# A minibinder against a Heliobacterium hydrogenase maturation protease

The site on this hydrogenase maturation protease from Heliobacterium posed a mixed chemical problem. Aromatic and aliphatic side chains lay among acidic residues and glycine-containing loops, so a binder had to cover greasy surface without stranding charges or backbone polar groups away from water.

Target sequence: MSRRCQPAPESELLILGLGNLLMGDDGLGVYAAEKLLPFRHPPKIDIVDGGTSLLFYLEQISRSRRLLVIDALLGNEPPGSLYRIDLDDISEGTDSFRTAHGIALSDVIALARSHTGFPSQVTIIGAEPLDCHPSIGLSPPVAAALPLLVEQVVHEIRIHCNQKENVLVRPVGTS

Starting binder, 81 residues: MRRFLTLEEALREFPEPLRENRAKVLQISKNPKRAFGGNLELFEKLLNFVIEIYRKRGYEPVFVVDEKTGDIIAVVFVEKQ

The predicted pose of the binder on its target:
Amino acid sequence: MSRRCQPAPESELLILGLGNLLMGDDGLGVYAAEKLLPFRHPPKIDIVDGGTSLLFYLEQISRSRRLLVIDALLGNEPPGSLYRIDLDDISEGTDSFRTAHGIALSDVIALARSHTGFPSQVTIIGAEPLDCHPSIGLSPPVAAALPLLVEQVVHEIRIHCNQKENVLVRPVGTS
Amino acid sequence: MRRFLTLEEALREFPEPLRENRAKVLQISKNPKRAFGGNLELFEKLLNFVIEIYRKRGYEPVFVVDEKTGDIIAVVFVEKQ
């Protein structure tokens, strides 16, 4: 039973913030998702604070055409440096980057794709952490990077919507 | 008998277990009602299932709640002494 009739995706882009709020900069994705929630986004753009509980969101992930993950990324750059990588290029960039939750993420993506064939594309946007030891809150350089990270995610939303017929991202859900 | 903590209290109680990966954290959401689209029955079923798995593996749950809402936003699983 390796294939079944696939429903149409319910979401065009799911933005999933990952992290652990008890481990300092490892909470980055959760804070970023929280910052994105007050924004007015186009229809079928969903934002979820997923924490570390990826399996709880398997259904949502599997019904989303594209997934954008926000996570801390270890790429040997100064703390607060921003990154964008495509997960499906993972064999090309994985050796030089480590996501805080990449192994669990890869497993959940594989499960979702085996179920529905979605998401067809996964992008990871993140920042270099300074400190992921037990603590609450972001370190100063990562906290300073957070607004820029959020702006980059909003930019990704605009690019996604423009790829669909040159539709501009709007402050009101008019689609 | 209740094991409800805030994030600050959990950090204060389990800093070494967290550092040494002897405490496992299931971070759910800062706003679980929004994250699950109001399907709290499904959320509770999934949470109970995970708790039972960790209990079989020798862990006890400590619930982390949001101070303002009282919602469970995470669970810290600690090895049973």

All structures here were models, and every gain, loss or tie was calculated rather than measured. Each mutant was made from, and compared with, the best design so far, called the template.

## L7Q

The first change put glutamine in place of Leu7, in the binder's first helix. The starting design had no reliable placement on the target, so the leucine had no assignable partners. Predicted affinity was lower. The mutant could not be placed either, leaving no contacts to explain the loss, and the template stayed.

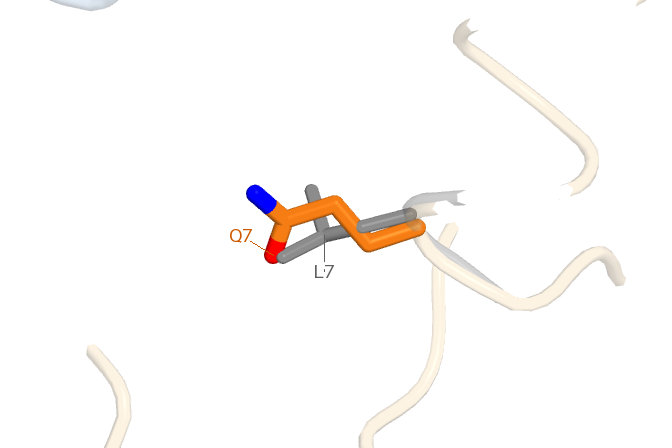
L7Q, with the old binder overlaid on the new pose and no target residue near enough to draw; close-ups show old side chains in gray, new ones in orange and target residues in blue. The close-ups each come from a single predicted structure, whose polar contacts are dashed; the text follows the consensus of the predictions, so the two can differ.

## P15A/G37K

This mutant replaced Pro15 in the binder's first helix and Gly37 in a loop, neither of which had known contacts. Predicted affinity was much higher, and the pair became part of the template. The binder now had a credible pose, with Lys37 forming a salt bridge to target Asp46 and Ala15 just grazing target Pro134. The charge pair may have anchored the loop, and removing proline may have steadied the helix, but this mutant could not separate the two effects.

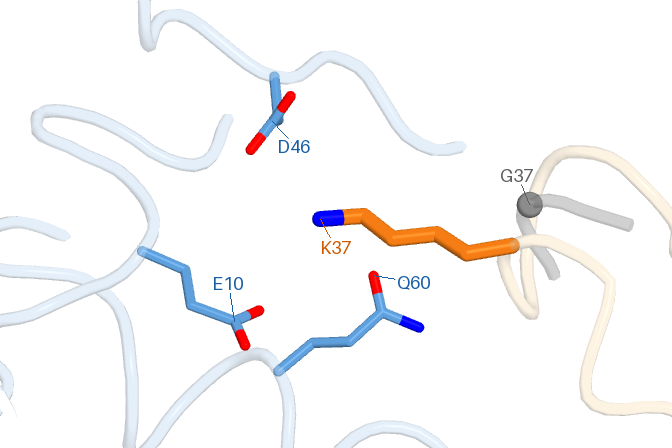
G37K, shown with target Glu10, Asp46 and Gln60.

## S29R/K30N

Next came neighboring changes in a binder loop. Ser29 had rested on target Asp49 and hydrogen-bonded to its backbone. Lys30 had lain against target Leu21, Val30 and Glu34, forming a salt bridge with Glu34 and a hydrogen bond from its own backbone to Asp49. The double mutant had far lower predicted affinity and was dropped. It no longer adopted a dependable pose. Arginine may have crowded a close-fitting position, and asparagine could not supply the lysine's charge, but either or both could have been responsible.

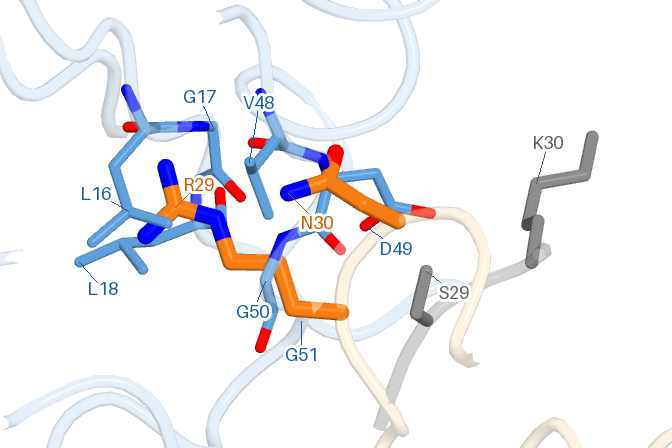
S29R/K30N overlaid on the template's pose, near target residues including Val48, Asp49 and Gly50.

## L46A

Leu46, in the binder's third helix, had packed against target Phe56. Changing it to alanine gave a much lower predicted affinity. Ala46 still reached the ring, but a methyl group probably covered too little of it and may have left a gap in the binder's own packing. Leucine stayed.

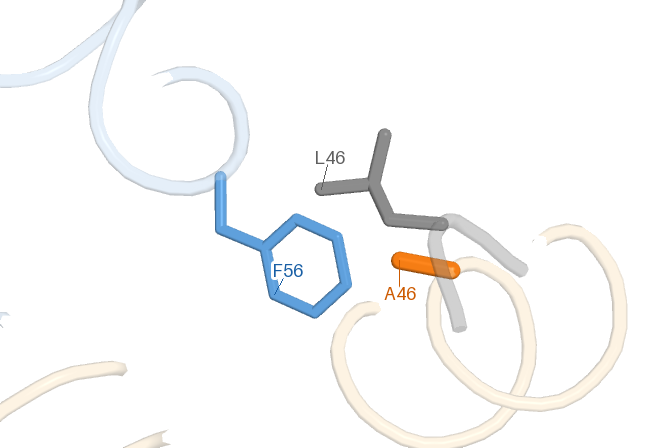
L46A beside target Phe56.

## V50S

One helical turn along, binder Val50 had also leaned on target Phe56, and here it became serine. Predicted affinity came out higher, making this mutant the template. Ser50 made only marginal contact with the ring, while binder Ile28 now packed against it. The smaller residue may have let Phe56 settle against that loop, so the benefit was plausibly indirect.

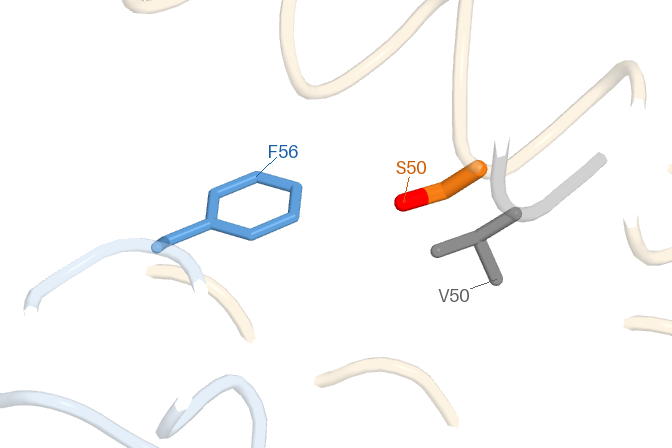
V50S beside target Phe56.

## R55E

This change reversed the charge of Arg55, a residue in the binder's third helix with no persistent target contact. Predicted affinity was essentially unchanged, and the template stood. Glu55 found no lasting partner either, consistent with a position outside the interface.

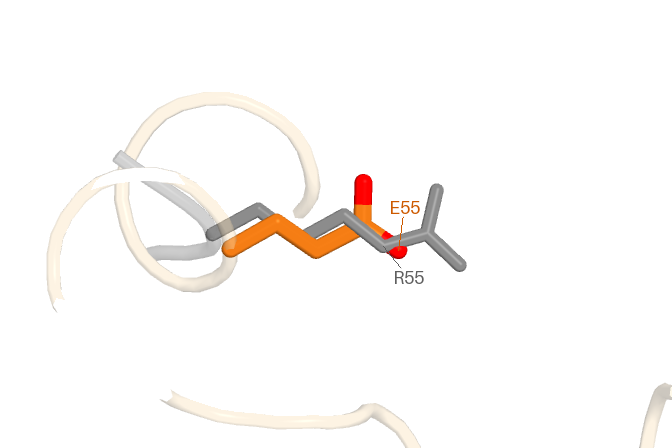
R55E, with no target residue near enough to draw.

## L7V

In the template, binder Leu7 had nestled against target Leu21, Leu22 and Ile136. With valine there, predicted affinity was lower, and the change was discarded. Val7 retained only Ile136. It was probably too short to span the patch, and its branching next to the backbone is also less suited to a helix.

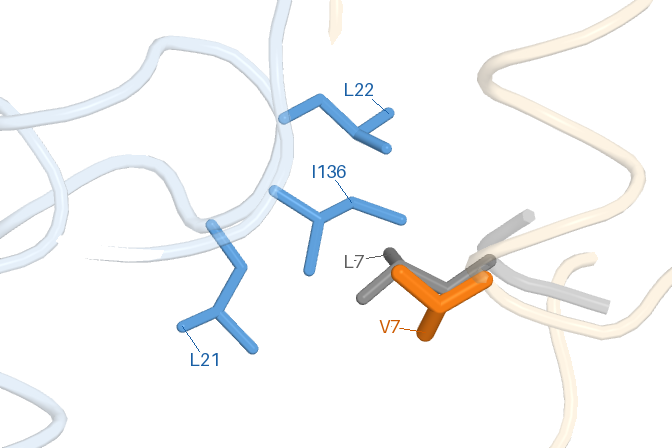
L7V with target Leu21, Leu22 and Ile136.

## V25M

Methionine replaced Val25 in the binder's first strand, where the valine had contacted target Asn20 and Leu22 and its backbone had hydrogen-bonded to Thr52. The mutant's predicted affinity was far lower, so valine stayed. Met25 preserved those interactions, and binder Gln27 gained a hydrogen bond to the backbone of target Gly19, but binder Leu18 lost contact with target Met23. The longer side chain may have disturbed neighboring packing, although the contacts hardly accounted for so large a loss.

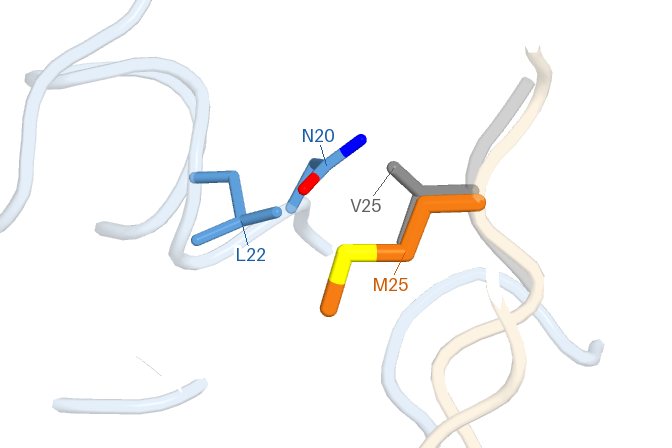
V25M with target Asn20 and Leu22.

## I28V

Binder Ile28, in the loop after that strand, had packed on target Phe56 and made a backbone hydrogen bond to Tyr57. Shortening it to valine left predicted affinity about level, and the template was retained. Val28 kept both interactions, suggesting that isoleucine's extra carbon contributed little. The bond from binder Gln27 to target Gly19 appeared here too.

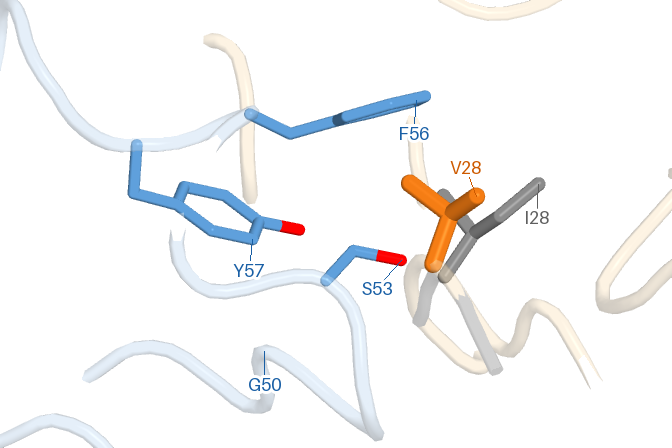
I28V among target Gly50, Ser53, Phe56 and Tyr57.

## E8W

Glu8, in the binder's first helix, had lain against target Ile136 and was changed to tryptophan. Much lower predicted affinity followed, ruling the mutant out. Trp8 still touched Ile136, and binder Gln27 again bonded to target Gly19, so the contacts did not explain the drop. A charged residue may simply have suited this position better than a hydrophobic one.

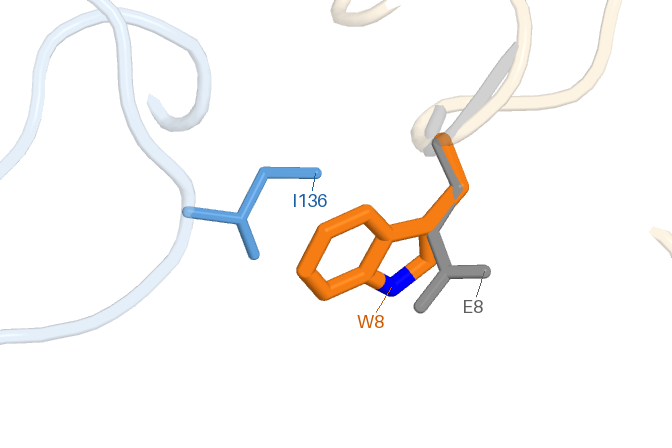
E8W beside target Ile136.

## L7Q on the P15A/G37K/V50S template

Glutamine was tried again at binder position 7, this time replacing a leucine known from the model to contact target Leu21, Leu22 and Ile136. Predicted affinity barely moved, and leucine was kept. Gln7 touched only Leu21. Elsewhere, binder Arg34 gained a salt bridge to target Asp49, while binder Ser29 lost its packing and its hydrogen bond to that residue's backbone. The new charge pair may have offset the losses, or glutamine's length may have served better than valine's. The same change had hurt the starting design, so its effect depended on the background.

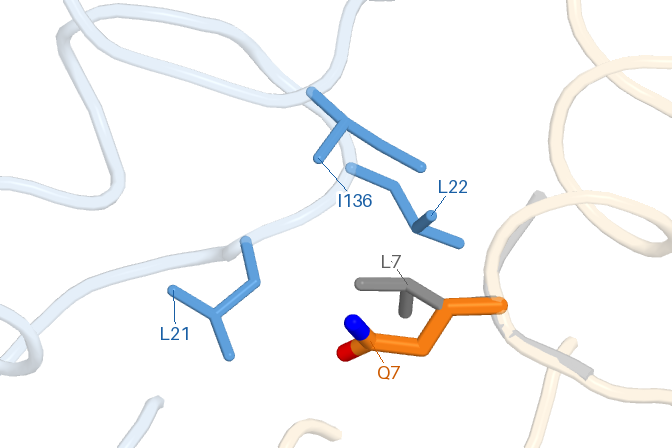
L7Q with target Leu21, Leu22 and Ile136.

## K37I

Binder Lys37, the salt-bridge partner of target Asp46, was changed to isoleucine. Predicted affinity was lower, and lysine remained in the template. Ile37 made no stable target contact, as might be expected of a hydrocarbon facing a carboxylate. This supported a contribution from the lysine in P15A/G37K, without showing that it explained the whole gain.

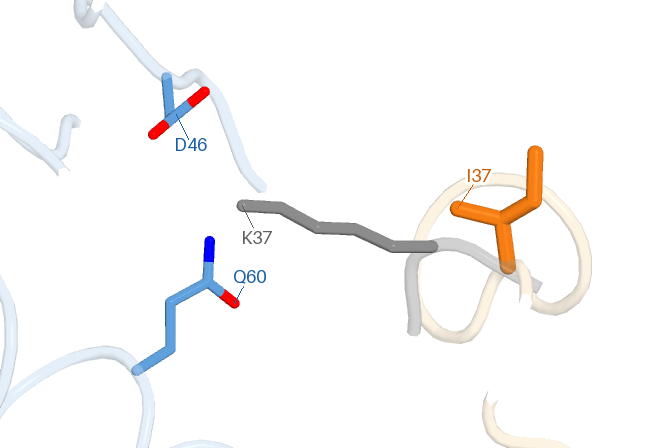
K37I with target Asp46 and Gln60.

## L46M

Methionine was substituted for binder Leu46, which had rested on target Phe56. The two designs had similar predicted affinity, so the template did not change. Met46 contacted Phe56 and also reached target Leu55. Taken with the alanine mutant, this suggested that the position needed hydrophobic bulk but was tolerant about shape.

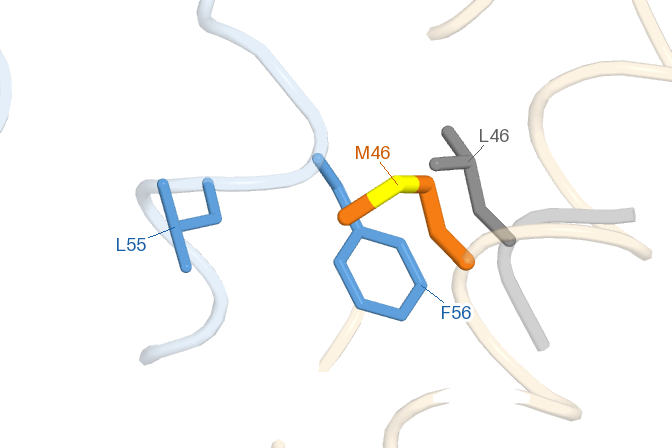
L46M with target Leu55 and Phe56.

## E8M

Binder Glu8, the neighbor of target Ile136, was this time replaced by methionine. Predicted affinity was again far lower, and glutamate stayed. Met8 maintained the contact with Ile136. Since a flexible chain fared as poorly as tryptophan, bulk alone was an unlikely cause. Loss of the carboxylate was common to both, though no target contact revealed its role.

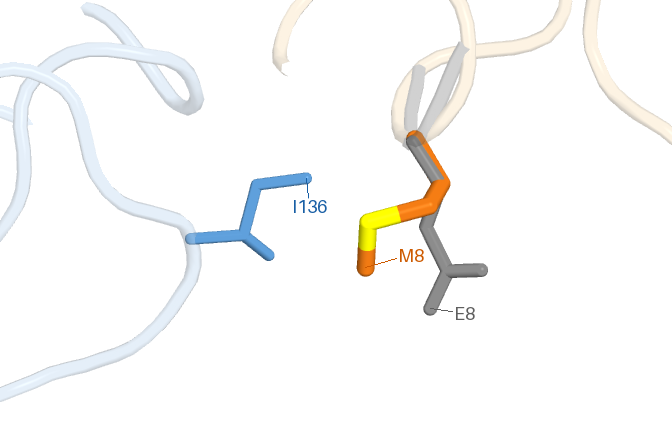
E8M beside target Ile136.

## I28L

This mutant exchanged binder Ile28, with its packing on target Phe56 and backbone hydrogen bond to Tyr57, for leucine. It had higher predicted affinity and became the template. Leu28 kept Phe56 but gave up the hydrogen bond. Binder Leu47 now joined the packing on Phe56, Ala10 met target Leu22, and Arg34 formed a salt bridge with target Asp49. Meanwhile, binder Ser29 lost its bond to the Asp49 backbone, and Lys30 left target Leu21 and Val30. Isoleucine and valine both branch next to the backbone, and moving the branch outward may have let the interface reseat more favorably.

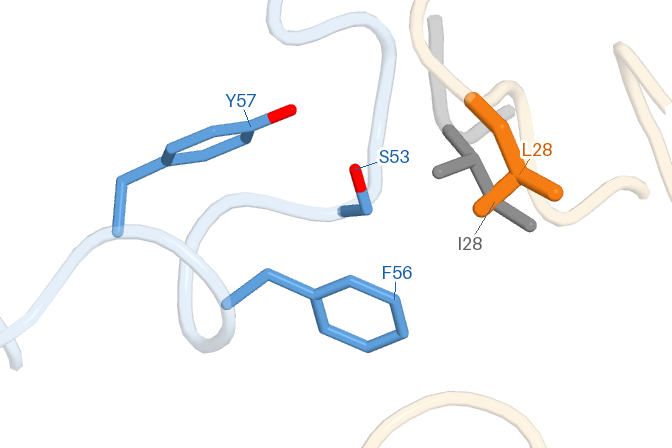
I28L with target Ser53, Phe56 and Tyr57.

## What this target wants from a binder

The best design combined P15A, G37K, V50S and I28L. Its predicted affinity was much higher than that of the start, and its interface was modelled with confidence.

Final binder: MRRFLTLEEALREFAEPLRENRAKVLQLSKNPKRAFKGNLELFEKLLNFSIEIYRKRGYEPVFVVDEKTGDIIAVVFVEKQ

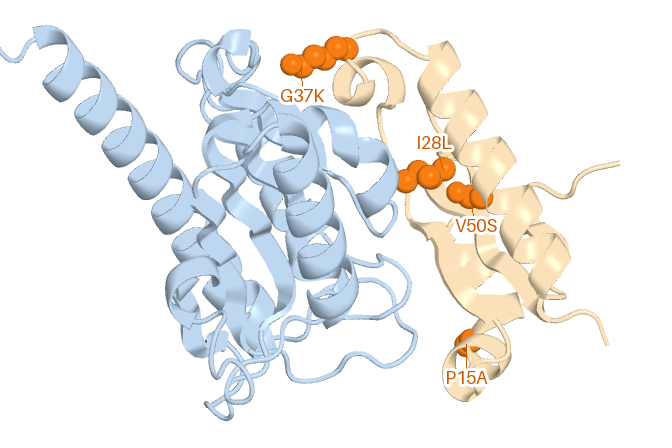
The final complex, with the target in pale blue, the binder in pale orange and the side chains that differ from the start as orange spheres.

The predictions favored a hydrophobic cradle for target Phe56, built from binder Leu28, Phe36, Phe43, Leu46 and Leu47. Leucine was preferred at position 28, leucine or methionine at 46, and serine over valine at 50. On the other patch, binder Leu7, Ala10, Leu11 and Leu18 covered the surface formed by target Leu21, Leu22, Met23 and Pro134 through Ile136.

In the binder's first strand, compact Val25 was favored over methionine, and Gln27, never varied, made backbone hydrogen bonds with target Thr52 and Ser53. Positive side chains answered the target's acids: binder Lys30 paired with Glu34, Arg34 with Asp49 and Lys37 with Asp46, though only Lys37 was tested alone.

The predictions argued against alanine at binder position 46, valine at 7, isoleucine at 37 and the combined replacement of Ser29 and Lys30. They also favored keeping Glu8 over hydrophobic substitutes, even beside a hydrophobic target residue.